Interviewer: What surface of the target does this binder cover?

Designer: A mostly helical face of a DUF302 domain-containing protein from Rhodobacterales, where glutamates surround nonpolar residues. The binder is a nanobody. All structures and binding effects here are computed, not measured.

Interviewer: The target sequence is: MIRTLATIGAFALSGVAAQAQDAATVPFDGDVEDAAFAVETAIVNQGLVIDFVSHVGEMLTRTGADLGLGPSPVGEGAQIFVFCSAAVSREVMEANPMNVAHCPYGIFVAQIDGETLVGRRVYDDASMAPVNALLEGIIAEATE

The starting nanobody is: EVQLVESGGGLVQAGGSLRLSCVASGITLSRKGMAWYRQPPGNERDWVATIGAFEKYYADSVKGRFTVSRDNAKNTLYLQMNSLEPEDTATYYCWDIFNDIWGQGTLVTVSS

Here is the predicted structure of the unmutated complex.
Amino acid sequence: MIRTLATIGAFALSGVAAQAQDAATVPFDGDVEDAAFAVETAIVNQGLVIDFVSHVGEMLTRTGADLGLGPSPVGEGAQIFVFCSAAVSREVMEANPMNVAHCPYGIFVAQIDGETLVGRRVYDDASMAPVNALLEGIIAEATE
Amino acid sequence: EVQLVESGGGLVQAGGSLRLSCVASGITLSRKGMAWYRQPPGNERDWVATIGAFEKYYADSVKGRFTVSRDNAKNTLYLQMNSLEPEDTATYYCWDIFNDIWGQGTLVTVSS
Repeated sequence: MIRTLATIGAFALSGVAAQAQDAATVPFDGDVEDAAFAVETAIVNQGLVIDFVSHVGEMLTRTGADLGLGPSPVGEGAQIFVFCSAAVSREVMEANPMNVAHCPYGIFVAQIDGETLVGRRVYDDASMAPVNALLEGIIAEATE
Repeated sequence: EVQLVESGGGLVQAGGSLRLSCVASGITLSRKGMAWYRQPPGNERDWVATIGAFEKYYADSVKGRFTVSRDNAKNTLYLQMNSLEPEDTATYYCWDIFNDIWGQGTLVTVSS
């Protein structure tokens, strides 16, 4: 009589939701308003034009109150800076015209789990490598 | 004036190695997004490798064989090319992503 011990390994589902692998963040030493100013300054210092700023934190705060939900999961001050680069956009769209789907580019500032973060989308497509590097350079300047 | 000058190209047998350099003047390369591209004879320009502030990116065809790096003290971008194949024959260019400046190129010829 052989006892088969099925060891069901307890999968400790960590309470951390799987973060989308298409985002990367750097901690910022300061509050979210300081991070927003640093990001804006870094974009402008590169000669780039900010097309739009999404005030996503204010929107989530306002709509959360209207719907009886909790506070913004990314903080009240979360913002996304939306901008273009003509040279980088030309290069990546000539390599693959469907990269138009990834334009314009964005850098966000948020407060998540008590940490102020500066972040961007990560593009896995090889033809988008120049955009990854552009965003990294702006974030590096903003967080220095 | 910002300029990029590539060097280190030449003739090499398949399986060999070369190290390309891209020397920048008029700008500091530290943390700048920089890339290597190549144009095979009679073909379109192909992306090879990119070095960002935090990450490095490689085309599938060169992954594991080529390494991009930079030396901030020398203001120089490098491409170490190992296990070269005849398909790697091309003129290699460096690109300063932020300033949209290209070098003039250096020719690499890989013989079988």

With each chain numbered sequentially, rather than by an antibody scheme, how do they meet?

Designer: CDR2 gathers around target E136, framework residues meet target E91, and R31 in CDR1 forms a salt bridge with target E144. CDR3 lies against target V88, P130 and G137. This design is the initial running best, the parent and benchmark of each mutant.

Interviewer: What is the impact of the binder swaps I51A, Y57F and I97P?

Designer: Predicted binding strength decreases sharply, and no reliable pose emerges. In CDR2, alanine trims a marginal contact, and phenylalanine lacks the hydroxyl of Y57, which hydrogen-bonds to target R120 and E136. Proline may also distort CDR3, so the blame can't be assigned.

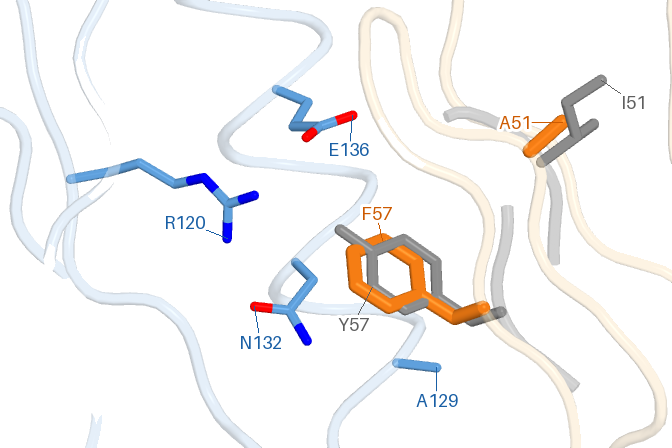
Y57F and I51A near target R120, A129, N132 and E136, with old side chains gray, new ones orange and target residues blue. Dashes in these pictures mark polar contacts in a single prediction; the text counts only contacts that most of the models share.

Interviewer: Does A53R with D100N improve binding, or is it a liability?

Designer: It's a predicted liability. Originally A53 in CDR2 touches target E136, and D100 in CDR3 touches target A87. The mutant's placement is too uncertain to show why it suffers.

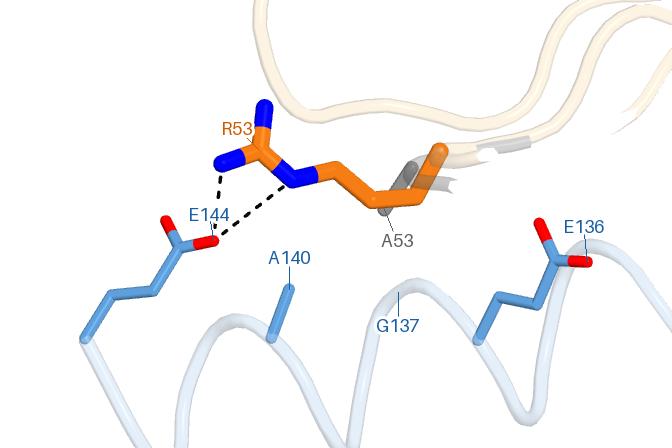
A53R near target E136, G137, A140 and E144.

Interviewer: What happens if we go with T50S and F54I?

Designer: Modelled binding gets much weaker, with no dependable pose. Both CDR2 side chains shrink, which probably loosens position 50 against target A129 and position 54 against target V26, E136 and A140.

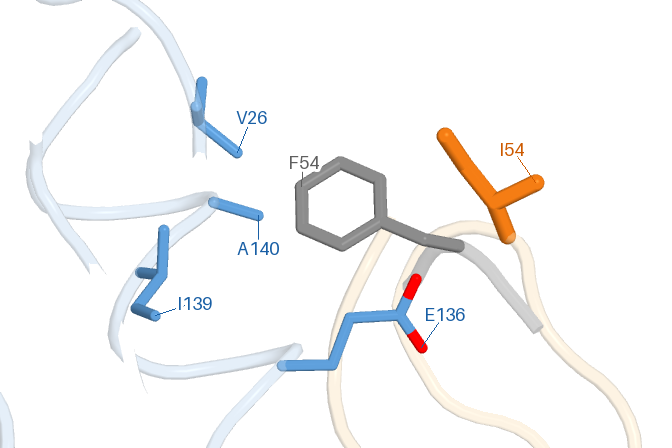
F54I near target V26, E136, I139 and A140.

Interviewer: Would the G52N, E55K, D100I mutant bind less well than the running best?

Designer: Yes, far less well by prediction, and its position is unresolved. Binder G52 skims target A133 and E136, so a side chain there might disturb the neighbouring backbone hydrogen bonds. The charge changes at 55 and 100 could also contribute.

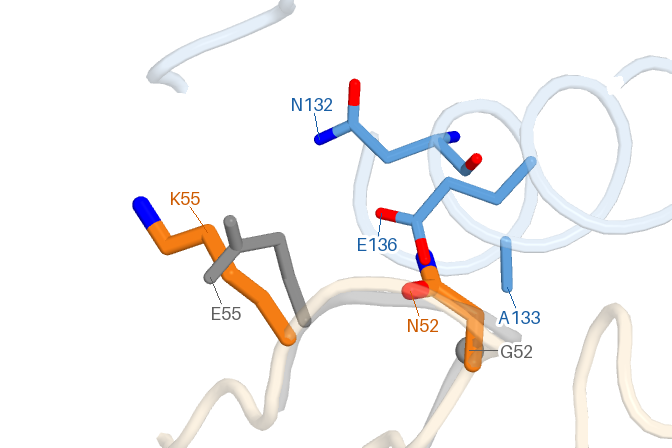
G52N and E55K laid onto the earlier design's pose, near target N132, A133 and E136.

Interviewer: Tell me plainly whether A53F helps or harms.

Designer: Neither, really, in the model. The backbone hydrogen bond to target E136 survives and the ring reaches target A140, while binder Y37 loses its hydrogen bond to target E91. These may cancel, and the swap isn't kept.

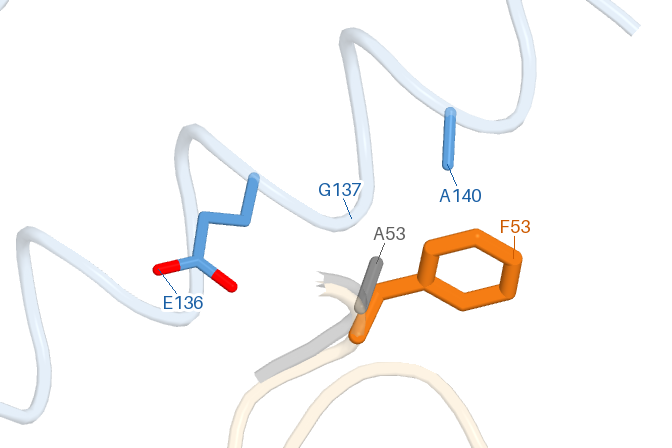
A53F near target E136, G137 and A140.

Interviewer: Identify the impact of A53R alone.

Designer: Computed binding strength decreases. Arginine adds contact with target A140 and a salt bridge to target E144. Binder Y37 loses its hydrogen bond again, but so it does with the neutral A53F, so the contacts don't explain the drop.

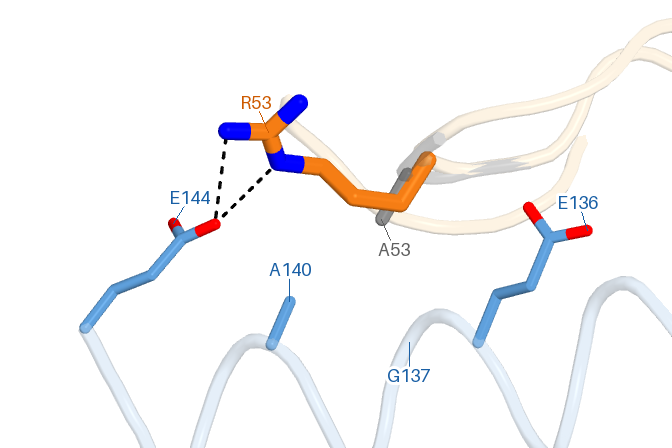
A53R beside target E136, G137, A140 and E144.

Interviewer: Is F54T an improvement or a liability?

Designer: A severe predicted liability, leaving no trustworthy pose. Threonine is probably too small and polar to replace the ring lying across target V26, E136 and A140.

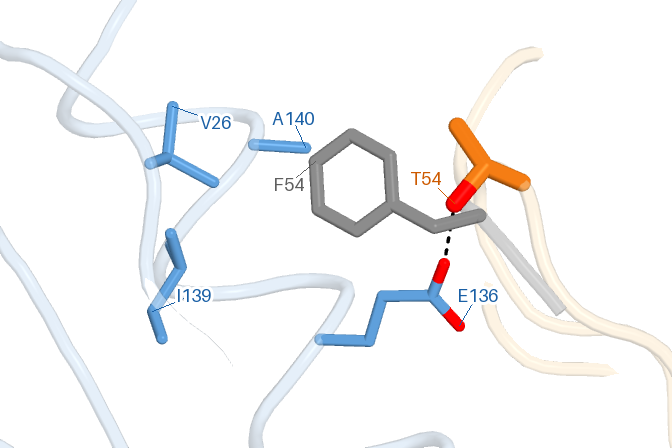
F54T near target V26, E136, I139 and A140.

Interviewer: What happens with G33R, A53H and F54N?

Designer: Predicted binding gets far weaker, with no settled pose. The ring at binder 54 disappears, its neighbour grows, and arginine in CDR1 may crowd target A133, which glycine only grazes. The starting design remains the running best.

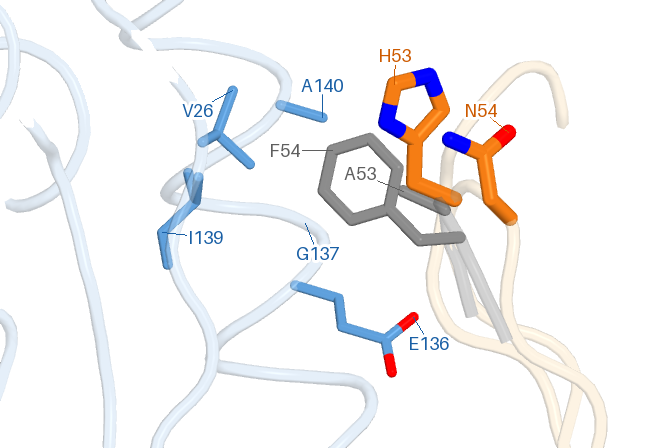
F54N and A53H laid onto the earlier design's pose, near target V26, E136, I139 and A140.

Interviewer: Would the K32Y, A53R, F54W mutant bind less well?

Designer: No, it's expected to bind better, and becomes the running best. In CDR1, K32 has no stable contact, whereas Y32 rests on target G137, I138 and E141, hydrogen-bonding to the last. W54 keeps phenylalanine's contacts and adds target I139, while R53 pairs with target E144. Since A53R alone does worse, the aromatics plausibly drive the gain, though neither is isolated.

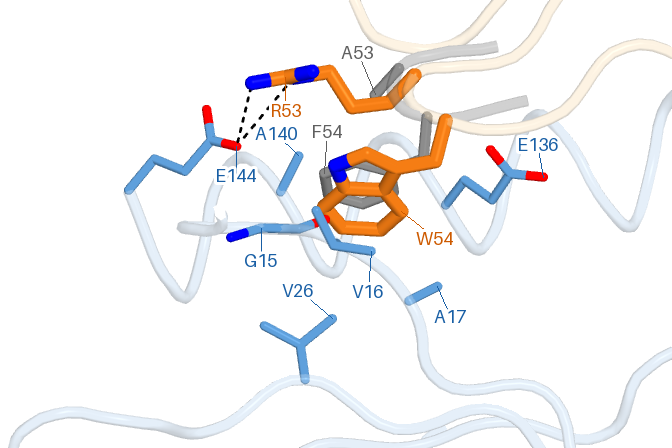
F54W and A53R near target V26, E136, A140 and E144.

Interviewer: Plainly, does E55D help or harm?

Designer: Neither, by prediction, so E55 stays. Aspartate brings its negative charge close to target E136 but preserves the backbone hydrogen bond, which may matter more here.

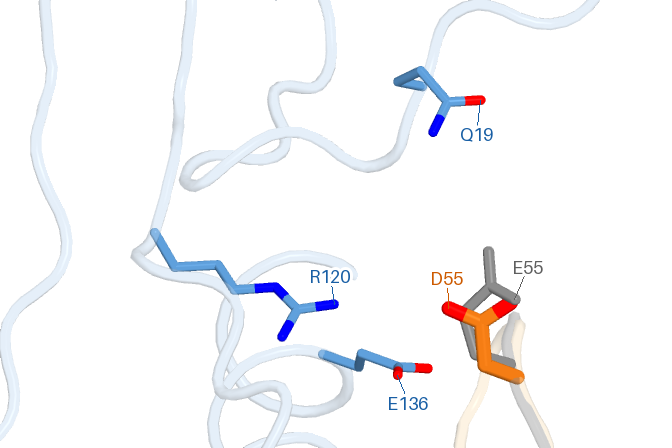
E55D near target Q19, R120 and E136.

Interviewer: How does W54T affect binding strength?

Designer: It decreases greatly in the model. Threonine adds a hydrogen bond to target E136 but abandons target V26, I139 and A140, and binder E55 loses its hold on E136. As with F54T, a small polar group seems a poor substitute for broad packing.

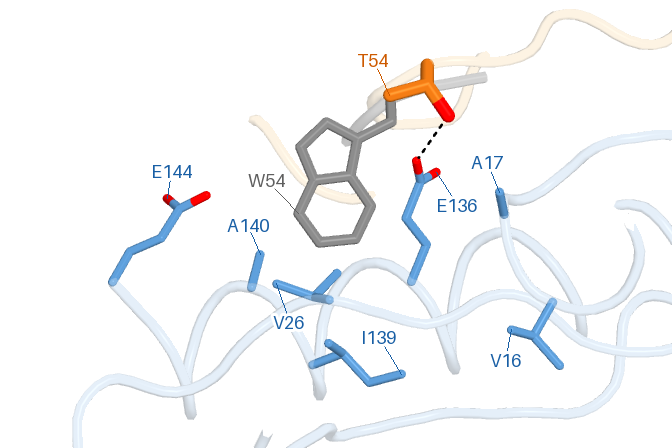
W54T near target V26, E136, I139 and A140.

Interviewer: Does G33A improve binding, or is it a liability?

Designer: It improves predicted binding and is carried forward. The added methyl sits against target A133, probably filling a small gap. Binder F98 also gains packing, although Y32 loses its hydrogen bond to target E141.

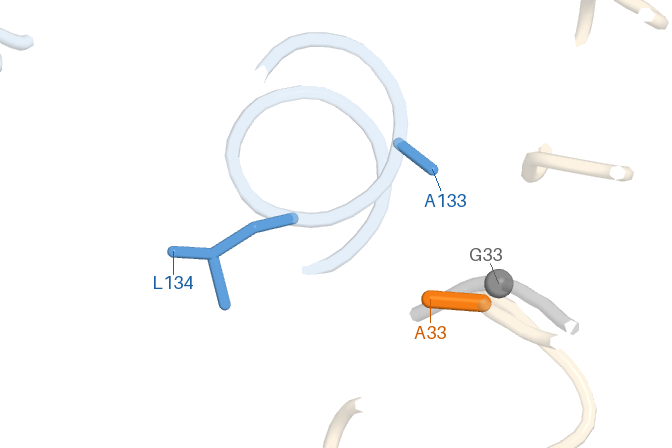
G33A near target A133 and L134.

Interviewer: What happens if we take T50I, K56I and F98N?

Designer: Modelled binding improves, and all three are kept. I50 extends its nonpolar contact from target A129 to P130. In CDR3, N98 trades some of phenylalanine's packing for hydrogen bonds to target Q46 and the backbone of target L134, which suit an amide. Binder position 56 makes no lasting contact either way. No single swap can claim the credit.

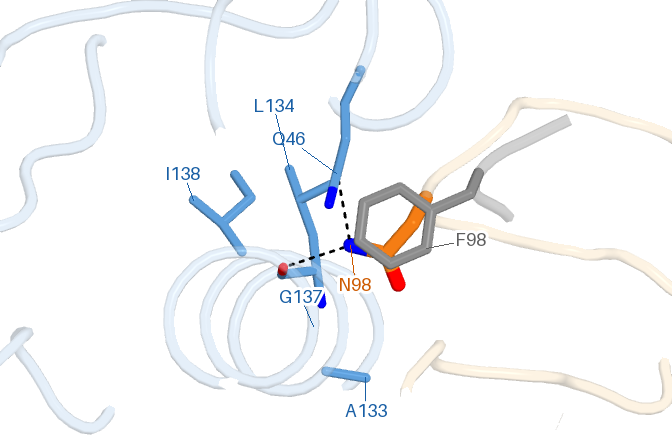
F98N near target Q46, L134, G137 and I138.

Interviewer: Would I50L with R53L bind less well than the running best?

Designer: Yes, less well, as computed. L50 touches the same residues as I50, but L53 forfeits the salt bridge to target E144, and binder R31 slips off target A140 and E141. Lost charge may matter in this setting, though arginine alone is no help in the starting design.

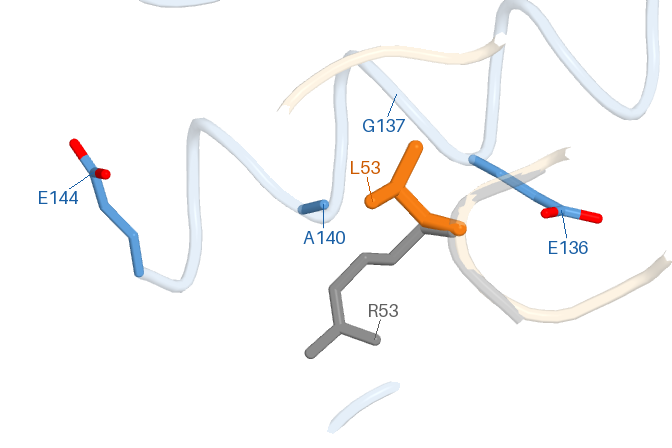
R53L near target E136, G137, A140 and E144.

Interviewer: Tell me whether R31Q, Y57D and N98W help or harm.

Designer: They harm predicted binding badly. Q31 loses the salt bridge to target E144, and D57 loses tyrosine's contacts with target A129 and E136 while adding an acid near an acidic surface. W98 packs more widely than asparagine, apparently without compensating.

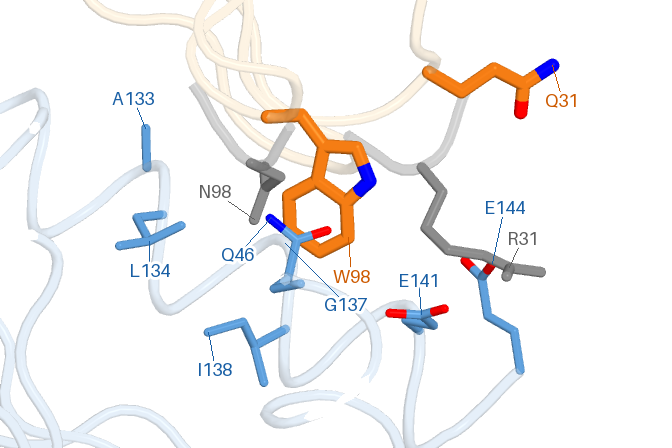
N98W and R31Q near target Q46, L134, I138, E141 and E144.

Interviewer: Identify the impact of L29N with D100N.

Designer: Predicted binding strength increases, giving a new running best. Position 29 in CDR1 has no persistent contact before or after, and N100 touches target A87 as aspartate does. Binder R31 and Y32 gain packing. Removing a negative charge may suit this face, but D100N also appears in a poorer mutant with A53R, so the cause is uncertain.

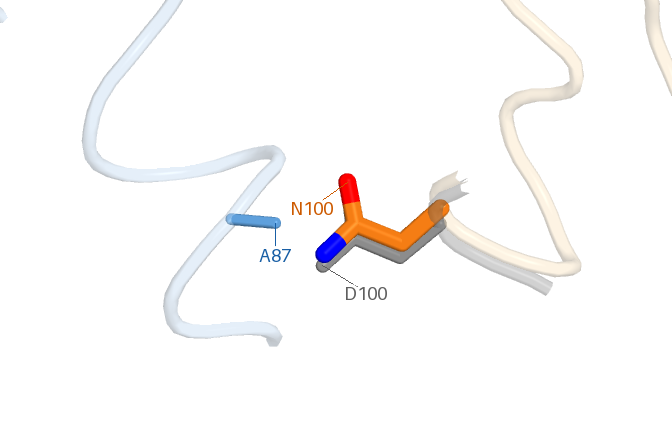
D100N near target A87.

Interviewer: Are Y57V and I97Y an improvement or a liability?

Designer: A major predicted liability, without a credible pose. Valine cannot reproduce tyrosine's hydrogen bond to target E136, and Y97 may be too bulky where I97 meets target L134.

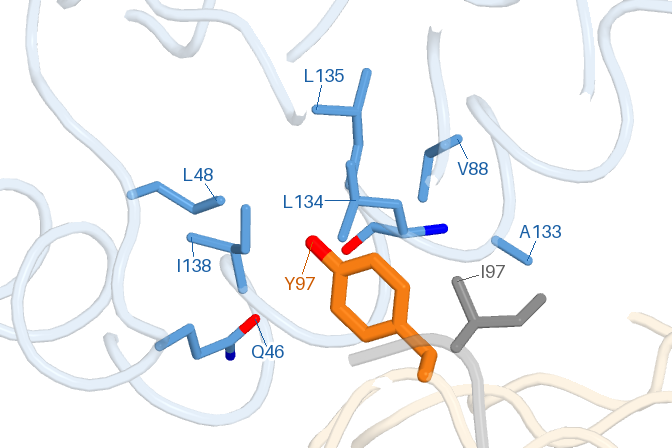
I97Y laid onto the earlier design's pose, near target V88, A133, L134 and I138.

Interviewer: Which design comes out best overall?

Designer: The one carrying L29N, K32Y, G33A, T50I, A53R, F54W, K56I, F98N and D100N. It is predicted to bind far better than the start, with a confidently modelled interface.

Its sequence is: EVQLVESGGGLVQAGGSLRLSCVASGITNSRYAMAWYRQPPGNERDWVAIIGRWEIYYADSVKGRFTVSRDNAKNTLYLQMNSLEPEDTATYYCWDINNNIWGQGTLVTVSS

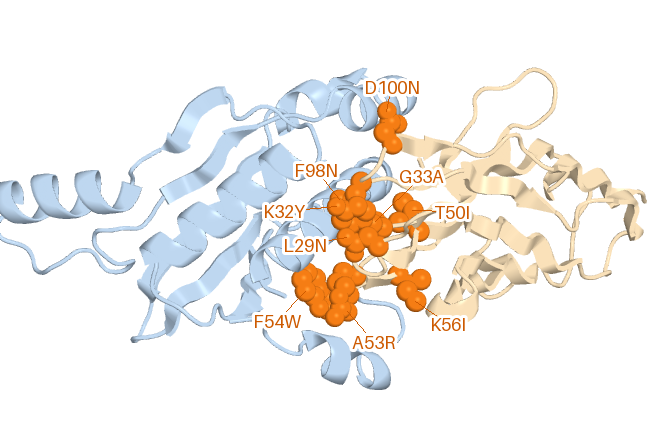
The final complex, target pale blue and binder pale orange, with side chains that differ from the start as orange spheres.

Interviewer: What does this target want from a binder?

Designer: Most clearly, the predictions favor a large aromatic at binder 54, over target V26, I139 and A140, and alanine rather than glycine at 33. The favored interface keeps CDR2's backbone bonds to target E136, with binder R45, W95 and W102 around target E91.

On evidence from combined swaps, they also favor tyrosines at binder 32 and 57, isoleucines at 50 and 97, asparagines at 98 and 100, and arginines at 31 and 53 near target E144, the one at 53 only in the right company. They disfavor shrinking 54 and, less certainly, crowding 33 or 52 or replacing Y57 or I97.